User: A phenylalanine juts from a helix at the heart of this site on FlgD, the basal-body rod modification protein. How does my minibinder sit against it?

Target: MDTSTVAQTTAGTPSSAASTSSKATLTSDFDTFLKMLTTQAQNQDPFNPVDATEYASQLASFSAVEQQVLTNDLLTGLTSLASDGGFERLASWIGLESLVPGGAYFDGSTVAFDVEVPEDAQSAILVLRDSSGTLRNKVSLVPGSARYLWDGTDLSGATLPEGLYQAEVELYQDGVLTETLPAQSYMRIDEVRRSEEGFVLTLQGGWQIGASEIAALRHPAS

Starting binder: SSSFAGLTPAERQRRFIADLDALQAEHERIHENLDRVSPIEFHRQLREVLRKLPRAQRRLAAQ

Folding the sequences together gives this model.
């Protein structure tokens, strides 16, 4: 593994050796950063300290890589679950947020959707439906968008009830629907159950999904 | 613990360096135990160090 590369240079190979090497790289790079910061603090004029915001982007980069490494570690652990120890490992996911396709839980706070609209899309529409399948909102997305922030409102701007919503991106060419993609959002994991076909996660609002269907994991914001 | 209200810039700088040294020691323990804790626990510990650093920087700058 390339030990000189910080979070902003991606190595996307998920394996046990790559995952362990990624953790070692992350901690080594952070150690180097702390040492440099300490040396800088020791050599600075106390009456003219460096602005704390200068380091904010480096810390944000470390946090982003930490979340990516966490996701790879946990998903790699899934593929190695041939034994009874797998259930205990997945139970430790309770309380984390999982990135799941096709839905969201609205709790009164803004929902961030990962939408991944192609750069060459002619038209893209985020479609929001309630749990009964009833259309509640449609929002035009800018081609090349990666993210949309939804404030929980319907087409008229009225706030919708808290609960589960379905979210999809429709792509159009010359007025004709050509593709439907799931919009993804983070939902808290409330329960893990063993089933005949593997492990099932129960997410906020009671939505159930197979553990292999999540795209990412992260610590909850707080 | 001393009040920041009475600290000179030099005293605040020394406090910040001490905070960084403590974070360094905490991080070294995380690195030493990389293979001995679950991935969740490793990342929880690392995230805690990542959170403490901006807090220490704000204390240095805010007074």
């Amino acid at each position: 593994m390339d030990t000189s590369t910080v979070a902003q240079t991606t190595a996307g190979t998920p394996s046990s050796a790559a995952s362990t090497s990624s953790k070692a790289t992350l901690t080594s790079d952070f150690d180097t950063f702390l040492k440099m910061l300490t040396t800088q603090a020791q050599n600075q004029d106390p009456f003219n300290p460096v602005d704390a915001t200068e380091y904010a982007s480096q810390l944000a980069s470390f946090s982003a890589v930490e979340q990516q490494v966490l996701t790879n570690d946990l998903l790699t652990g899934l593929t190695s679950l041939a034994s009874d120890g797998g259930f205990e490992r997945l139970a430790s996911w309770i309380g984390l947020e999982s990135l799941v396709p096709g839905g969201a839980y609205f709790d009164g706070s803004t929902v961030a959707f990962d939408v991944e609209v192609p750069e060459d899309a002619q038209s893209a529409i985020l479609v929001l439906r309630d749990s009964s399948g009833t259309l509640r909102n449609k929002v035009s997305l800018v081609p090349g968008s990666a993210r949309y922030l939804w404030d929980g409102t319907d087409l008229s701007g009225a706030t919708l009830p808290e609960g589960l919503y379905q979210a999809e991106v429709e792509l159009y060419q010359d007025g004709v629907l050509t593709e439907t993609l799931p919009a993804q959002s983070y939902m808290r994991i409330d329960e893990v159950r063993r089933s005949e076909e593997g492990f099932v996660l129960t997410l906020q609002g009671g939505w159930q999904i197979g553990a292999s269907e999540i795209a990412a994991l992260r610590h909850p914001a707080s | 613990s001393s009040s920041f209200a009475g600290l000179t810039p030099a005293e605040r700088q020394r406090r910040f360096i001490a905070d960084l040294d403590a974070l360094q020691a905490e991080h070294e323990r995380i690195h030493e135990n990389l293979d001995r804790v679950s991935p969740i626990e490793f990342h929880r510990q690392l995230r805690e160090v990542l959170r403490k650093l901006p807090r220490a920087q704000r204390r240095l700058a805010a007074q």

Advisor: The structures here are predictions, and every binding outcome is computed from them rather than measured. That phenylalanine, target F30, meets binder H27, L46, V49 and L50. The binder's first helix runs from target K23 to the loop carrying P46 and F47, while its second reaches target A52, E66 and V69. The baseline is the best design so far, initially this one.

User: Is a candidate with H31K, P39D and L50M a stronger or weaker binder than the baseline?

Advisor: A stronger one, as predicted, so these changes carry forward. On the second helix, L50 lay against target F30 and E66, whereas flexible M50 reaches F30, L59, F62 and S63. D39 adds a salt bridge to target K23 where proline had no lasting contact, though it sits near the target's like-charged D73. On the first helix, H31 only grazed target T27; K31 rests on it and pairs with target D31. Both packing and charge pairing may help.

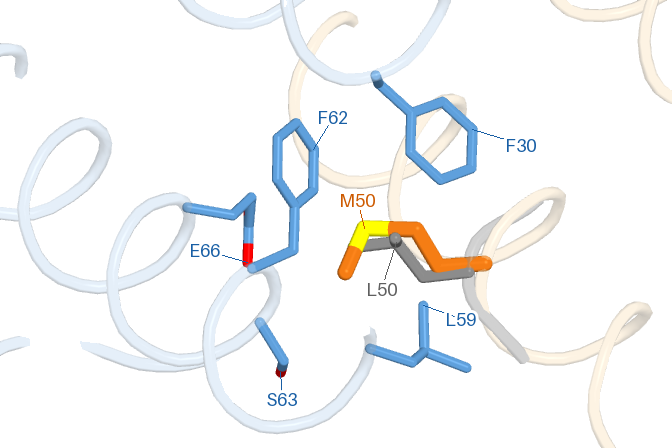
L50M, with the old side chain gray, the new one orange, and target F30, L59, F62, S63 and E66 blue. Here and below, any dashes link polar atoms that lie close in one sampled model; the text counts only contacts that most of the models share.

User: Is the candidate with I17Y, Q24I, D35A and M50F worth pursuing?

Advisor: No, it is predicted to bind far worse, with no reliable placement. Isoleucine cannot make Q24's hydrogen bond to target T38, and rings may crowd the spots where I17 meets target A41 and Q42 and M50 meets target F30. Binder D35 had little contact to lose.

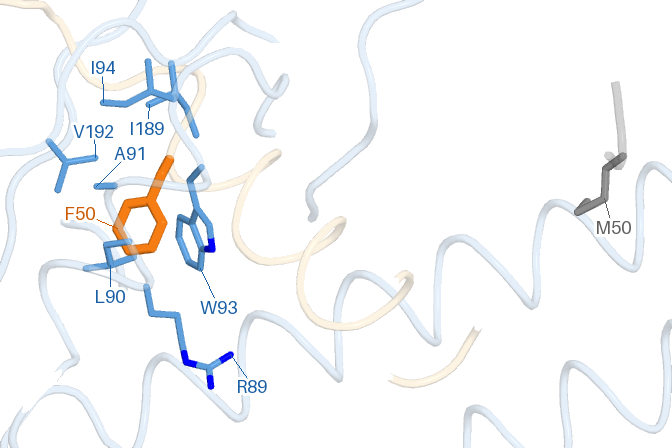
M50F, overlaid on the baseline pose, with target R89, L90, W93 and I94.

User: Where do Q13E and L34E land relative to the baseline?

Advisor: Far below it in predicted binding, and without a trustworthy pose. Binder Q13 hydrogen-bonds to the target backbone at A41 and Q44, and glutamate lacks its amide donor. Further along the first helix, the leucine touching target K23 becomes charged. Either could be responsible.

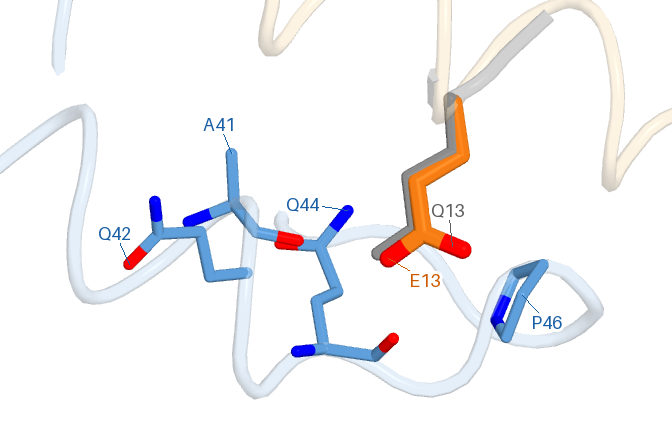
Q13E, overlaid on the baseline pose, with target A41, Q42, Q44 and P46.

User: Which better describes the candidate with L23F, F42N and L46W, stronger or weaker?

Advisor: Far weaker, by prediction, and its position is uncertain. In the baseline's second helix, F42 covers target K23 and T27, and L46 fits against target L26 and F30. Asparagine may cover too little and tryptophan need too much room. Binder L23 only skimmed target L34.

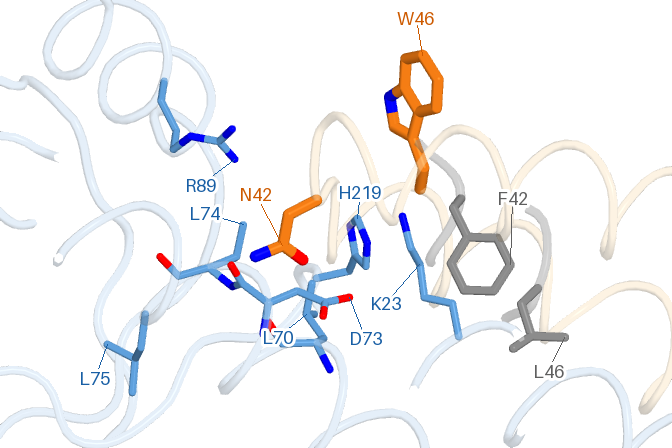
L46W and F42N, overlaid on the baseline pose, with target K23, L70, D73 and L74.

User: Are K31R, I40L and V49K worth taking further?

Advisor: No, expected binding is much worse, and no dependable pose emerges. V49K puts a charge where valine touched target F30, a plausible cost. However, the milder changes also alter contacts: K31 paired with target D31, and I40 lay against target L74, S92 and L96.

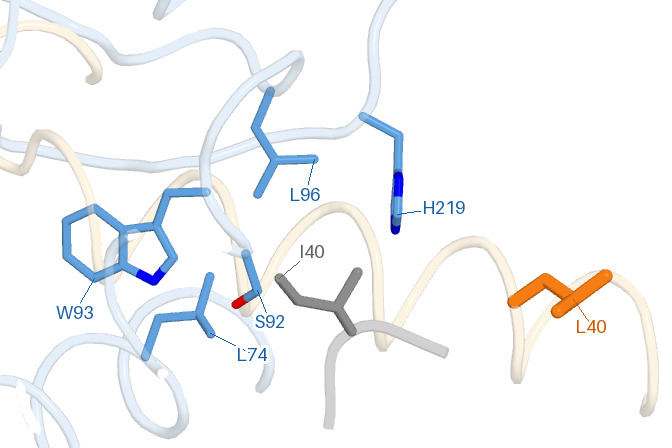
I40L, overlaid on the baseline pose, with target L74, S92 and L96.

User: Where does a candidate with A10E and H27V fall?

Advisor: Above the baseline in predicted binding, and it takes over. Early in the first helix, E10 rests on target P46, which alanine hardly reached. V27 keeps histidine's contacts with target T27, F30 and D31 but drops target L34. A compact nonpolar group may suit the spot beside F30, though the contacts don't clearly explain the gain, especially as binder K31 loses its salt bridge.

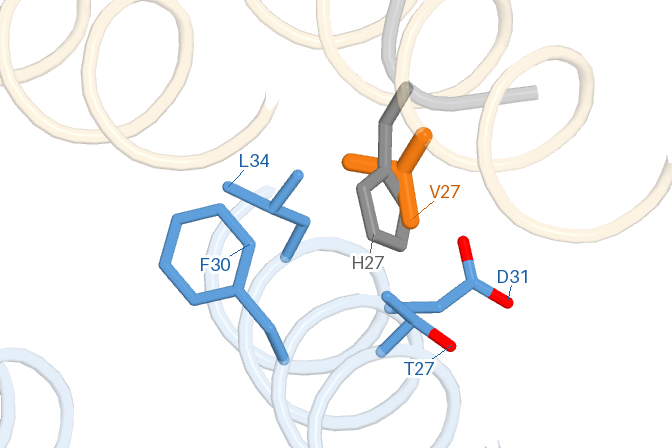
H27V, with target T27, F30, D31 and L34.

User: Do L34M, I40V, P54G and Q57L make a stronger binder or a weaker one?

Advisor: A stronger one in the predictions, and this becomes the baseline. On the second helix, Q57 touched target A52 and hydrogen-bonded to the target's V50 backbone. L57 instead nestles against A52, Y55 and A56, a largely nonpolar patch that plausibly suits leucine. M34 trades target K23 for T27 while keeping A24, and binder K31 regains its salt bridge. The smaller V40 and G54 draw away from target L74 and L59, respectively. No single change can take the credit.

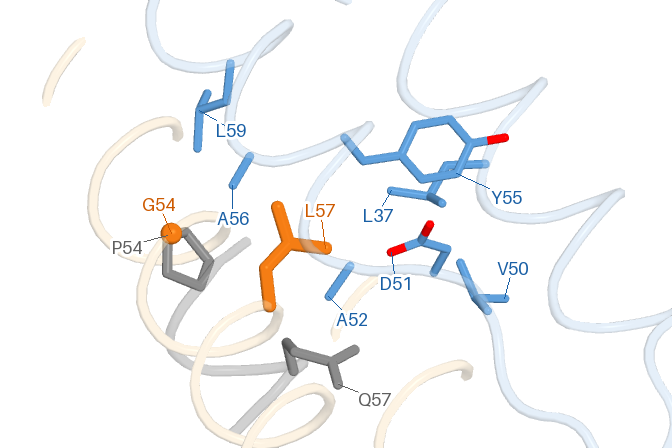
Q57L and P54G, with target V50, A52, Y55, A56 and L59.

User: Is the combination of Q13P, L20I and F42L worth pursuing?

Advisor: No, its computed binding is worse. Proline removes Q13's hydrogen bonds to the target backbone and may distort the first helix; binder P9 and E10 also lose contacts with the target loop. I20 meets target L34 instead of L37 and T38, while L42 still touches target K23.

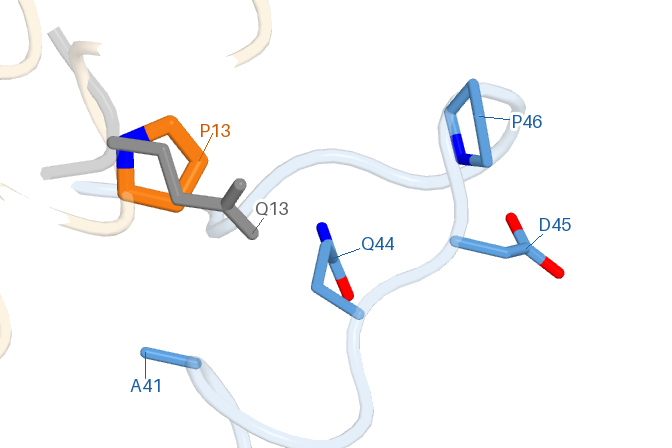
Q13P, with target A41, Q44, D45 and P46.

User: Where do R47N, R51E and L57K place the design?

Advisor: Well below the baseline in modelled binding, with a shifted pose. K57 keeps target A52 but loses Y55 and A56, suggesting that charge suits this patch poorly. N47 still touches target E66 but cannot form arginine's salt bridge. Binder position 51 makes little contact either way.

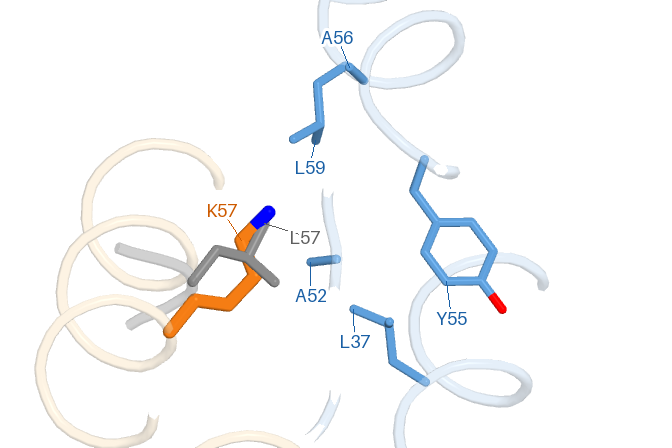
L57K, with target A52, Y55 and A56.

User: Stronger or weaker with E10L, I17L and R44F?

Advisor: Neither; predicted binding is about equal, so the baseline stays. L17 adds target T38 to isoleucine's A41 and Q42, and F44 finds target H219 where arginine had no steady partner. Meanwhile, L10 largely leaves the target loop and binder L46 loses target F30. Gains and losses may cancel.

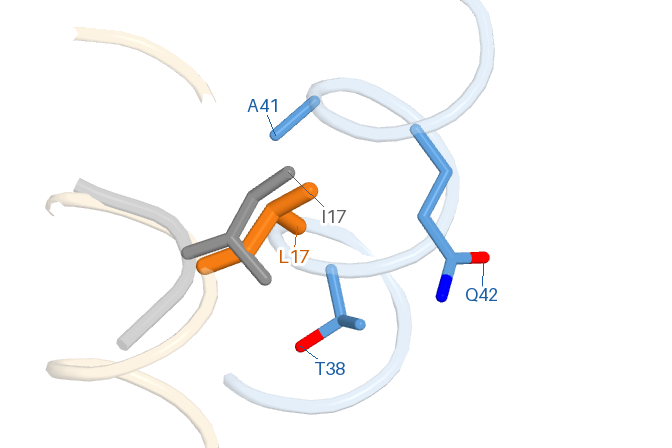
I17L, with target T38, A41 and Q42.

User: Is a candidate with M34F and Q63I worth keeping?

Advisor: Not for binding, which is expected to be essentially unchanged. F34 keeps target A24 and swaps T27 for T20, so this spot seems to accept different nonpolar shapes. Position 63, at the binder's tail, has no lasting target contact before or after.

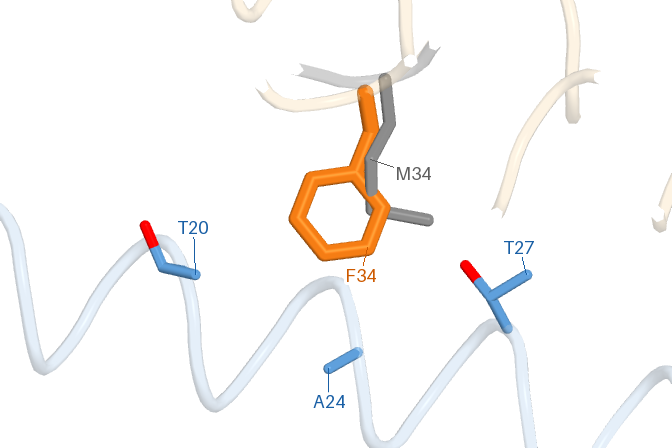
M34F, with target T20, A24 and T27.

User: Where does the candidate with L20I and M50S land?

Advisor: Far below the baseline, by prediction. Small, polar serine scarcely reaches target F30, L59 and F62, probably leaving the space methionine filled empty. I20, branched close to the backbone, again exchanges target L37 and T38 for L34, and binder Q24 loses its hydrogen bond to T38. Both changes may contribute.

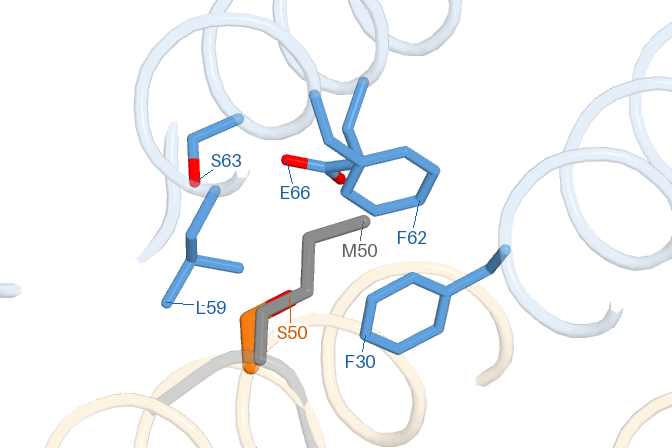
M50S, with target F30, L59, F62, S63 and E66.

User: Do E10D, R44N, M50R and L57I strengthen or weaken binding?

Advisor: They weaken it, as modelled. R50 gains a hydrogen bond to target S63 and a salt bridge to E66, but loses F62 and brings charge beside nonpolar residues. Binder R47 and K31 lose their own salt bridges, which may offset the new one. I57 trades target A56 for L59, D10 loses target F47, and N44 picks up target H219.

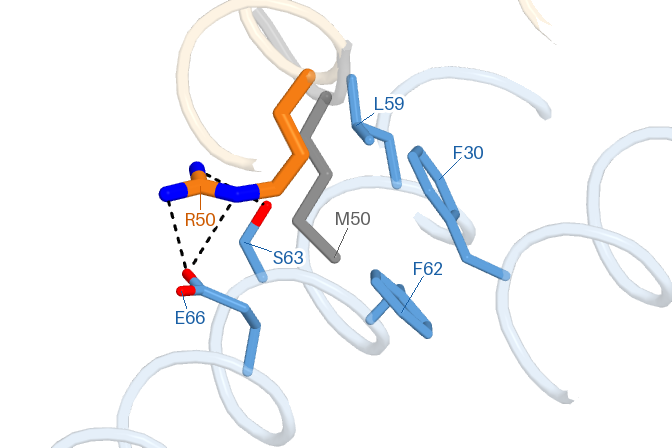
M50R, with target F30, L59, F62, S63 and E66.

User: Are E10D and L57D worth pursuing together?

Advisor: No, predicted binding is far worse, and the binder shifts. D57 leaves target A52, Y55 and A56 for L59, again suggesting that the patch disfavors charge. The shorter D10 loses its hold on target P46 and F47, and binder K31's salt bridge breaks.

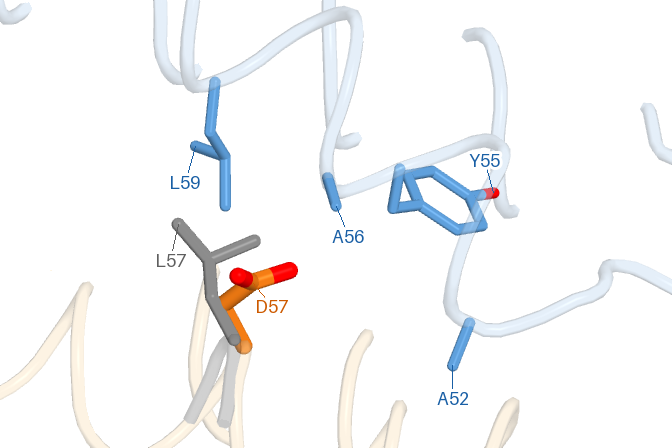
L57D, with the baseline overlaid on the new pose, beside target A52, Y55, A56 and L59.

User: Where does a candidate with F16I and A61S stand?

Advisor: About on par in computed binding, so it isn't adopted. I16 gives up phenylalanine's contacts with target L37 and A41. Binder L57 picks up target L37 and L59 while losing A56, which may compensate. S61, like alanine, only brushes target A52.

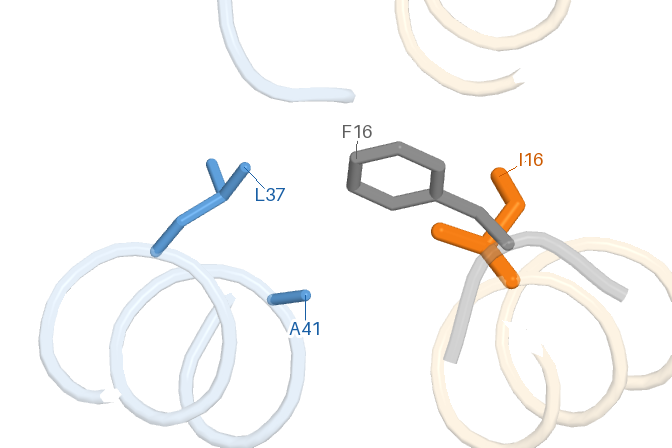
F16I, with target L37 and A41.

User: Which describes E10F, Q13Y, H43N and L60M together, a stronger binder or a weaker one?

Advisor: A weaker one, according to the prediction, in an altered pose. Y13 keeps the hydrogen bond to target A41 but not Q44, and F10 keeps target P46 but not F47. On the second helix, N43 loses histidine's hydrogen bonds to target E66 and D73, while M60 moves from target V50 to Y55. The missing polar contacts are a plausible cause.

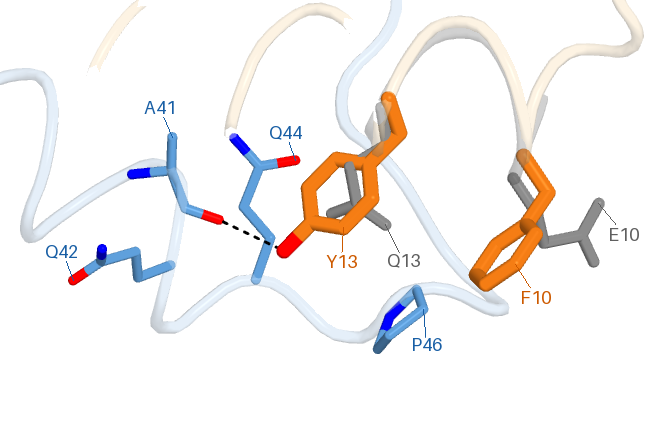
Q13Y and E10F, with the baseline overlaid on the new pose, beside target A41, Q42, Q44 and P46.

User: Is the candidate with F16Y, L20Y and M34Q worth following up?

Advisor: No, it is expected to bind much worse and cannot be placed reliably. Binder F16 and L20 both lie against target L37, where larger, hydroxyl-bearing tyrosines may not fit. Glutamine also makes the side chain facing target A24 and T27 more polar.

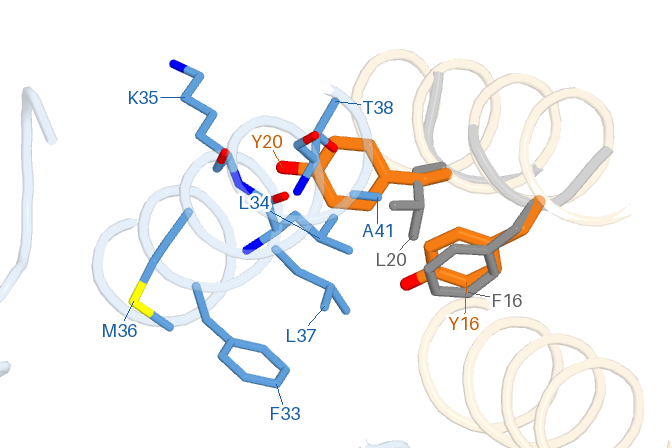
L20Y and F16Y, overlaid on the baseline pose, with target L34, L37, T38 and A41.

User: Which design is best overall?

Advisor: The one carrying A10E, H27V, H31K, L34M, P39D, I40V, L50M, P54G and Q57L. It is predicted to bind far better than the start, with a confidently modelled interface.

Its sequence: SSSFAGLTPEERQRRFIADLDALQAEVERIKENMDRVSDVEFHRQLREVMRKLGRALRRLAAQ

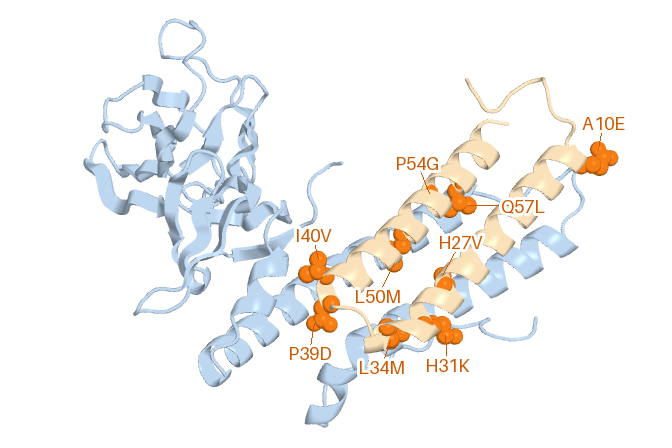
The final complex, with the target pale blue, the binder pale orange and side chains that differ from the start as orange spheres.

User: What does this target want from a binder?

Advisor: The predictions favor a fitted nonpolar core with polar contacts around it, though the changes came in groups, so each position's preference is an inference. The core has a long, flexible methionine at binder position 50 against target F30, L59 and F62, and leucine at 57 against target A52, Y55 and A56. Binder V27, L46, V49 and L53 surround target F30, and binder L20 covers target L37 and T38.

Around that core, they favor binder Q13 donating hydrogen bonds to the target backbone, Q24 bonding to target T38, and H43 to target E66 and D73. Binder K31, D39 and R47 complement the charges of target D31, K23 and E66, respectively.

There appears to be latitude for different nonpolar residues at binder position 34, isoleucine at 16 and leucine at 17. The predictions argue against charge at binder positions 49 or 57, serine, arginine or phenylalanine at 50, large rings at 17 or 46, and replacing Q13 or L20.